# Fitting a nanobody to a VOC domain-containing protein

How does a binder grip a surface that mixes charges, hydroxyl groups and greasy side chains? The site on this VOC domain-containing protein from Betaproteobacteria has all of them, spread over strands, loops and a helix. Covering the greasy parts is usually favorable, but a polar group that loses its water needs a new partner at the right distance and angle.

The target sequence: MAKKIRSPLQGLCIFAKNVKQVSLFYQQALGLKVQASDKTHDLLVGQDHEVVVHAISKAYAQSIEIESPPKCRDDAAMKPTFVVDDLEVVRAAAKANGGYLKPMKQAWRIRGYVVLDGWDPEGNVVQFKQVDG

The starting binder, a nanobody (VHH) of 118 residues: QVKLEESGGGLVQAGGSLRLSCAASGSLSSISAIGWFRQAPGKEREFVADIDWRIGIPYYADSVKGRFTIYRDNYKNTVYLQMNSLKPEDTAVYYCNAEDLENDEDYWGQGTQVTVSS

All structures and binding effects here are predicted by computation, not measured. Residues are numbered sequentially along each chain, without an antibody numbering scheme, and CDR1, CDR2 and CDR3 are the nanobody's binding loops. Each step makes substitutions in the running best, which begins as the starting design.

1. The binder's Glu99, in CDR3, rests against target Lys58 and hydrogen-bonds to its backbone. What happens to binding with E99D? Predicted binding increases, and Asp99 is carried forward. It forms a salt bridge with Lys58, while binder Asp104 loses its own bridge to that lysine. Aspartate carries the same charge on a side chain one carbon shorter, which probably places it better for pairing.

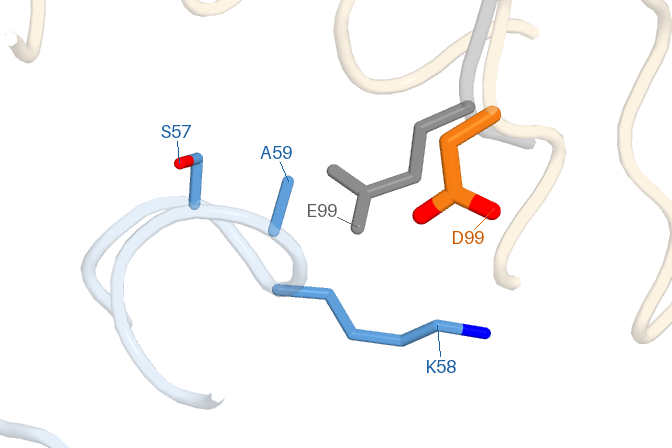
E99D beside target Ser57, Lys58 and Ala59, with the old side chain in gray, the new one in orange and target residues in blue. Dashes in these pictures mark polar contacts in a single prediction; only those that persist from model to model count as bonds in the text.

2. In CDR2, Asp52 only grazes target His54. In what direction, if any, would D52M move binding? Upward, by prediction, so Met52 joins the running best. It lies against target Ile56 and Ser57. A flexible, nonpolar side chain plausibly suits this spot better than a short acid with little to pair with.

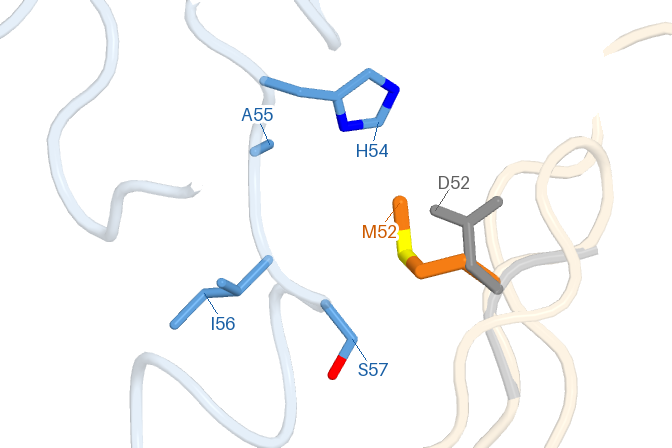
D52M near target His54, Ala55, Ile56 and Ser57.

3. Ala33 in CDR1 has no lasting contact with the target, while Asp50 in CDR2 hydrogen-bonds to target Ser57. Would A33E with D50F make a stronger or weaker binder? A far weaker one is predicted, and the pair is dropped. The variant cannot be placed reliably on the target. Phenylalanine cannot keep the hydrogen bond, and glutamate adds bulk and charge, so either could be responsible.

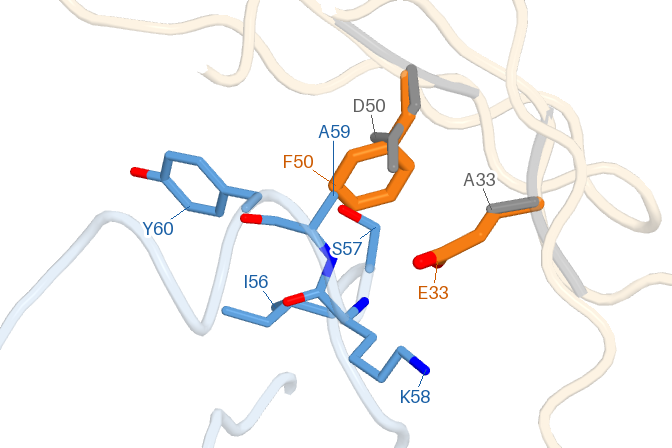
D50F and A33E laid onto the earlier design's pose, beside target residues Ile56 through Tyr60.

4. Asn103 in CDR3 makes no consistent contact with the target. Would N103S count as an affinity-maturing change? No, it sharply erodes predicted affinity, and Asn103 stays. No dependable bound arrangement emerges. The contacts do not explain this, though the asparagine may help shape its loop.

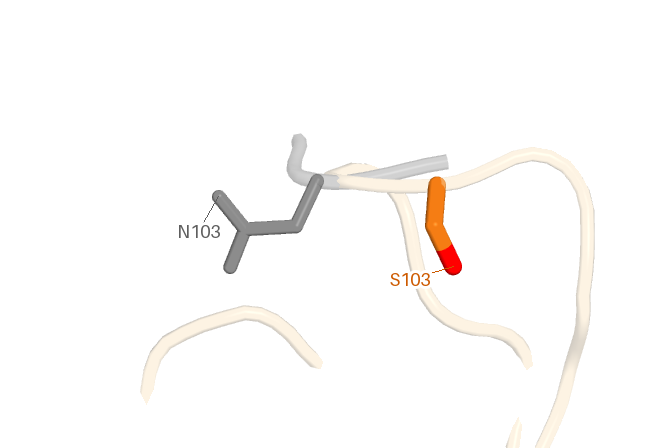
N103S laid onto the earlier design's pose, with no target residue close enough to draw.

5. The binder's Asp99 forms a salt bridge with target Lys58, and its Glu102 brushes target Asp38 and Lys39. Does D99E with E102L sacrifice binding strength? Yes, a great deal of predicted strength is lost, and neither is kept. Glu99 touches target Ser57 and Lys58 and hydrogen-bonds to the backbone of Lys58 and Ala59, but the salt bridge is gone. Leu102 meets target Asp38 and Thr40. CDR2 contacts shift too: Met52 and Ile55 reach target Phe15, Met52 and Tyr59 leave target Ser57, and Arg54 loses its hydrogen bond to target Thr40. Undoing step 1 probably explains some of the loss, while the leucine's share is unknown.

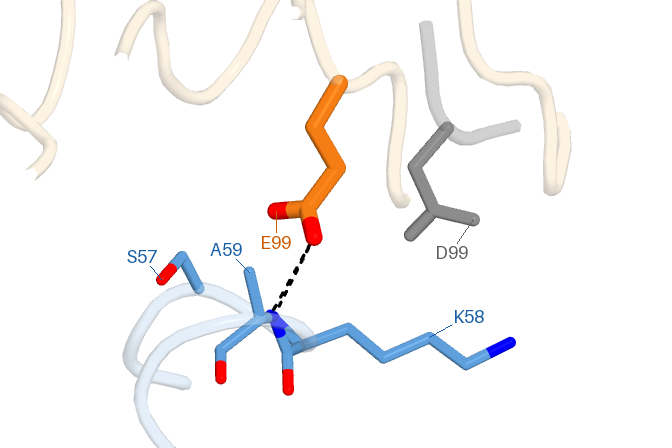
D99E beside target Ser57, Lys58 and Ala59.

6. Ser32 in CDR1 makes only glancing contact with target Thr40. How does S32K stack up against the running best? It falls far behind in predicted binding and is set aside. Its position on the target is uncertain. A long, charged lysine may not fit where serine does, or may be repelled by nearby target Lys58.

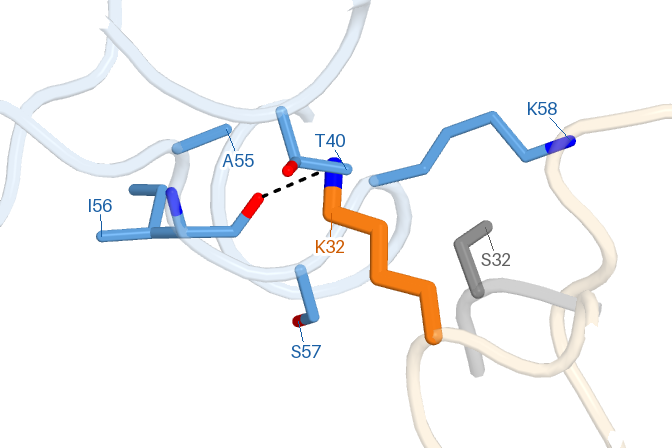
S32K with target Thr40 and residues Ala55 through Lys58.

7. The binder's Ile57, in CDR2, leans on target Phe15. What happens to binding if I57V is introduced? Predicted binding stays about where it is, and the running best keeps isoleucine. Valine reaches the same ring, suggesting that either branched, nonpolar side chain can serve here.

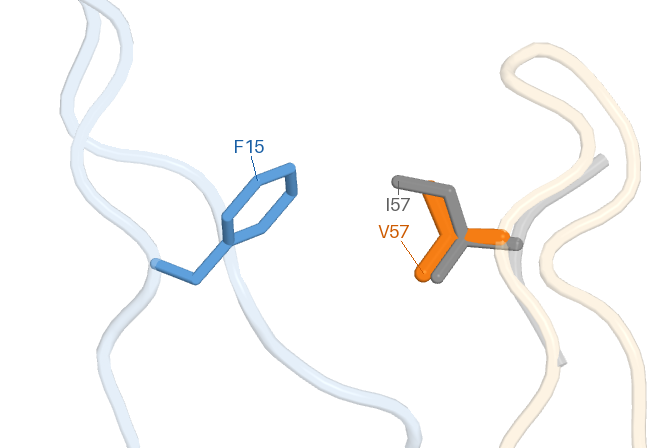
I57V next to target Phe15.

8. Tyr59 in CDR2 lies across target Ile56, Ser57 and Tyr60, while binder Asp99 pairs with target Lys58. Which way, if any, would Y59F with D99L move binding? Steeply downward in the prediction, so both are discarded. The modelled complex is too uncertain to show new contacts. Losing the salt bridge is a plausible cause, but it cannot be separated from losing the tyrosine's hydroxyl.

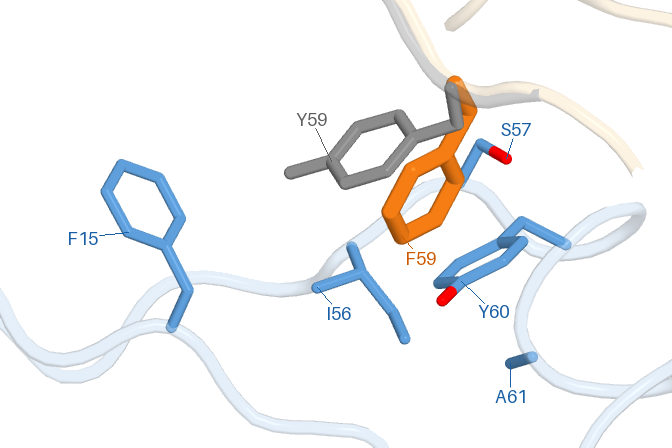
Y59F laid onto the earlier design's pose, near target Phe15, Ile56, Ser57 and Tyr60.

9. The binder's Glu102 sits at the edge of contact with target Asp38 and Lys39. Would you call the E102Q variant a stronger or weaker binder? Neither: predicted binding is comparable, and Glu102 remains. The neutral glutamine settles against both target residues and hydrogen-bonds to Asp38, but binder Arg54 loses its hydrogen bond to target Thr40. The gain and the loss may roughly cancel.

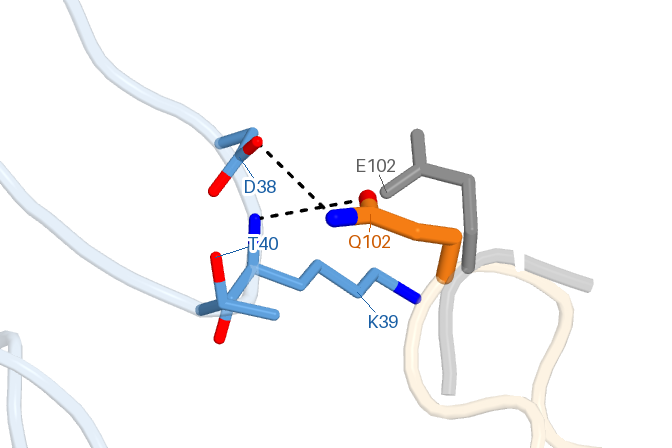
E102Q beside target Asp38, Lys39 and Thr40.

10. In CDR2, Arg54 hydrogen-bonds to target Thr40, and Tyr59 covers target Ile56, Ser57 and Tyr60. Would R54N with Y59S mature affinity? No, computed affinity drops heavily, and the running best stands. Asn54 has no steady partner on the target, and Ser59 reaches only Tyr60. Binder Met52 and Ile55 gain contact with target Phe15, and binder Glu102 gains a backbone hydrogen bond with target Lys39. These apparently cannot make up for shortening two large side chains, whose separate costs are unknown.

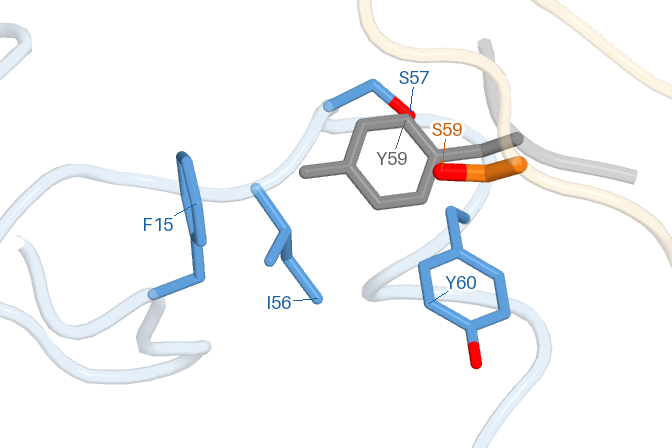
Y59S with target Phe15, Ile56, Ser57 and Tyr60.

11. Ile31 in CDR1 has no stable target contact, and Leu101 in CDR3 rests on target Lys39. Does I31N with L101Y sacrifice binding strength? No, predicted strength improves, and both are carried forward. Asn31 touches and hydrogen-bonds to target Thr40. Tyr101 lies against target Thr40 and Lys58 and hydrogen-bonds to the lysine's backbone. Target Lys39 gains a backbone hydrogen bond with binder Glu102 and a salt bridge with binder Asp104, while binder Met52 leaves target Ile56. Side chains that combine close contact with hydrogen bonding seem to suit this polar patch, though the credit belongs to the pair.

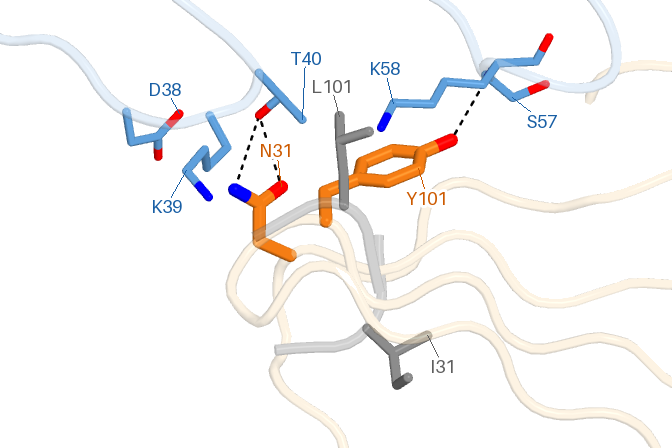
L101Y and I31N among target Asp38, Lys39, Thr40, Ser57 and Lys58.

12. Asp104 in CDR3 now forms a salt bridge with target Lys39. How does D104K compare with the running best? It is far behind on predicted binding, so Asp104 stays. No trustworthy complex is found. Reversing the charge would set one lysine near another, probably turning attraction into repulsion.

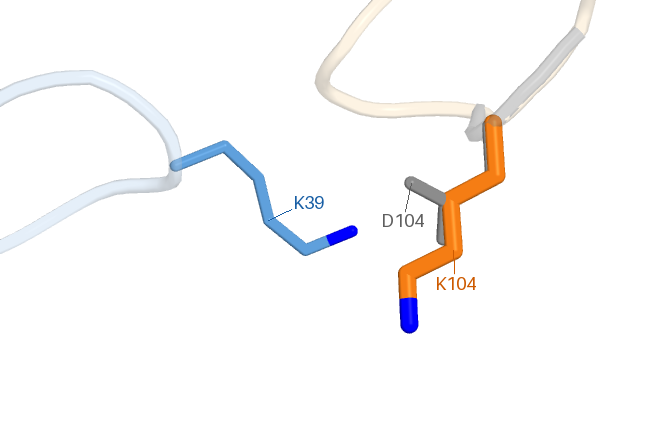
D104K laid onto the earlier design's pose, beside target Lys39.

13. The binder's Asp50 hydrogen-bonds to target Ser57, and its Tyr101 contacts target Thr40 and Lys58, bonding to the latter's backbone. What happens to binding with D50N and Y101L? Predicted binding decreases greatly, and neither is adopted. How the variant would sit is unclear. Leucine cannot make the tyrosine's hydrogen bond, and asparagine keeps aspartate's shape without its charge, so both may contribute.

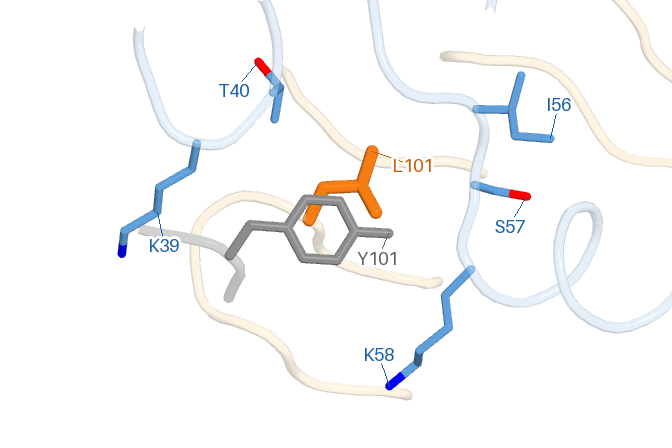
Y101L near target Lys39, Thr40, Ile56, Ser57 and Lys58.

14. The binder's Arg54 now has a salt bridge to target Asp38 as well as its hydrogen bond to Thr40, and binder Tyr101 spans target Thr40 and Lys58. In what direction, if any, would R54V with Y101L move binding? Far downward, as computed, leaving the running best unchanged. Val54 makes no lasting target contact, and Leu101 only rests on Lys58, with no hydrogen bond. Binder Phe47 gains contact with target Ser63, but the polar links lost across both positions likely outweigh it.

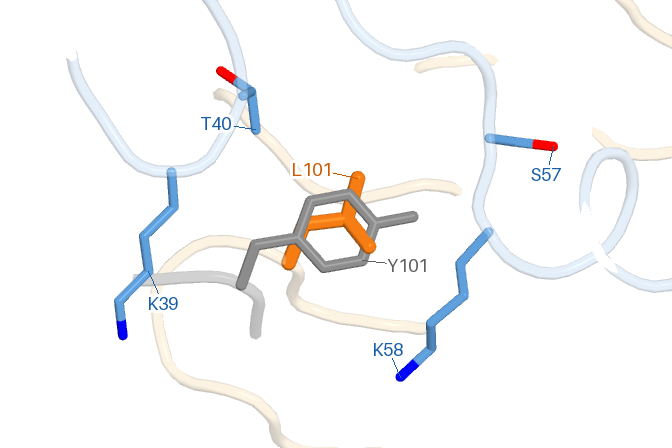
Y101L beside target Lys39, Thr40, Ser57 and Lys58.

15. Asn31 in CDR1 sits against target Thr40 and hydrogen-bonds to it. Would N31F give a stronger or weaker binder? A weaker one is expected, so Asn31 is retained. Phenylalanine touches target Asp38 and Thr40 without the hydrogen bond. Binder Met52 regains target Ile56, while binder Glu102 loses both its closeness to the like-charged target Asp38 and its backbone hydrogen bond with target Lys39. Hydrogen bonding appears to be worth more here than nonpolar bulk.

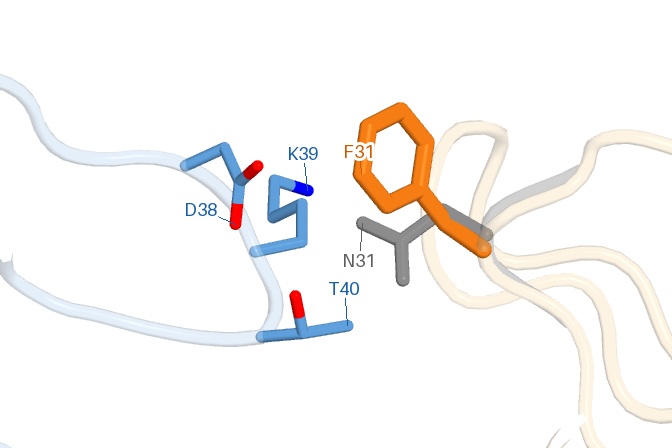
N31F with target Asp38, Lys39 and Thr40.

16. The binder's Arg54 engages target Asp38 and Thr40, and its Tyr101 engages target Thr40 and Lys58. Is R54L with Y101Q an affinity-maturing change? No, modelled affinity erodes severely, and both are dropped. Leu54 finds no steady target contact, and Gln101 merely skims target Lys39, Thr40, Ser57 and Lys58. Binder Asn31 loses its hydrogen bond to target Thr40, binder Ile55 leaves target His54, and binder Glu102 is no longer near target Asp38. Polarity alone may not replace the tyrosine's broad ring, although the loss of arginine clouds that inference.

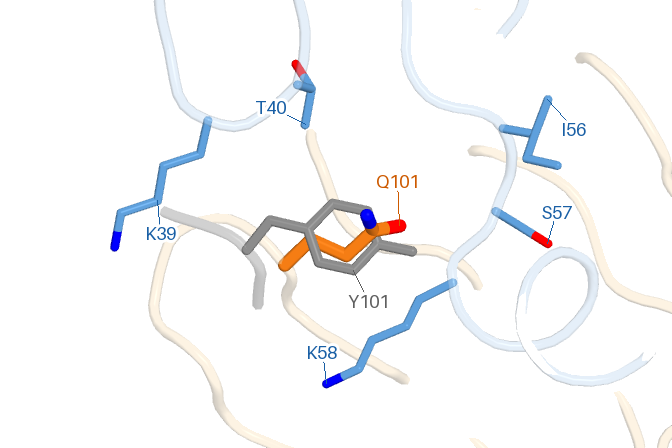
Y101Q near target Lys39, Thr40, Ile56, Ser57 and Lys58.

17. The binder's Tyr59 still lies over target Ile56, Ser57 and Tyr60. Does Y59R sacrifice binding strength? Yes, the predicted loss is large, and Tyr59 stays. The variant has no well-defined placement on the target. A flexible, charged arginine is probably a poor stand-in for an aromatic ring on this largely nonpolar patch.

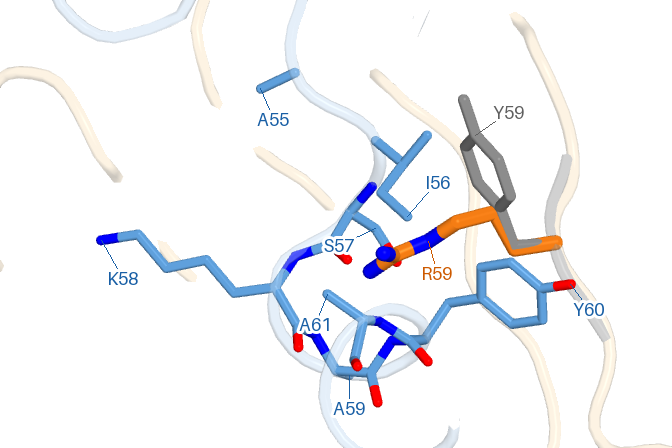
Y59R laid onto the earlier design's pose, beside target residues Ala55 through Ala61.

The overall best is the design from step 11, which carries I31N, D52M, E99D and L101Y. It is predicted to bind far better than the starting nanobody, and its interface is modelled with confidence.

Its sequence: QVKLEESGGGLVQAGGSLRLSCAASGSLSSNSAIGWFRQAPGKEREFVADIMWRIGIPYYADSVKGRFTIYRDNYKNTVYLQMNSLKPEDTAVYYCNADDYENDEDYWGQGTQVTVSS

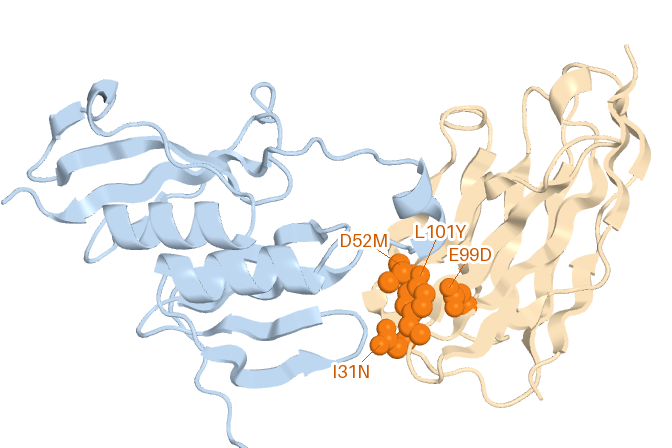
The whole final complex, with the target in pale blue, the binder in pale orange and the side chains that differ from the start as orange spheres.

So what does this target want from a binder? The predictions favor opposite charges placed within reach of its own: binder Arg54 for target Asp38, and binder Asp104 for target Lys39. They favor hydrogen-bonding partners for its hydroxyls, with binder Asn31 and Arg54 at target Thr40 and binder Asp50 at target Ser57. The binder's Tyr101 adds a ring spanning target Thr40 and Lys58, plus a bond to the target backbone. The case for Asp50, Arg54 and Tyr101 rests on paired substitutions, so their individual worth is less certain. Aspartate is preferred to glutamate at binder position 99, although its salt bridge is not among the final design's contacts.

Elsewhere, the predictions favor aromatic or nonpolar cover. Binder Tyr59 lies over target Ile56, Ser57 and Tyr60, and binder Met52 against target Ser57. Either isoleucine or valine at binder position 57 suits target Phe15. Binder Ile55 meets target His54, and the nanobody's framework residues Phe37 and Phe47 meet target Ala59, with Phe47 also on target Tyr60, though these three positions are untested.

The predictions disfavor lysine at binder positions 32 and 104, arginine at 59, phenylalanine at 31, and combinations that strip away the polar partners. They also favor keeping binder Asn103, a reminder that a residue with no steady target contact is not necessarily free to change.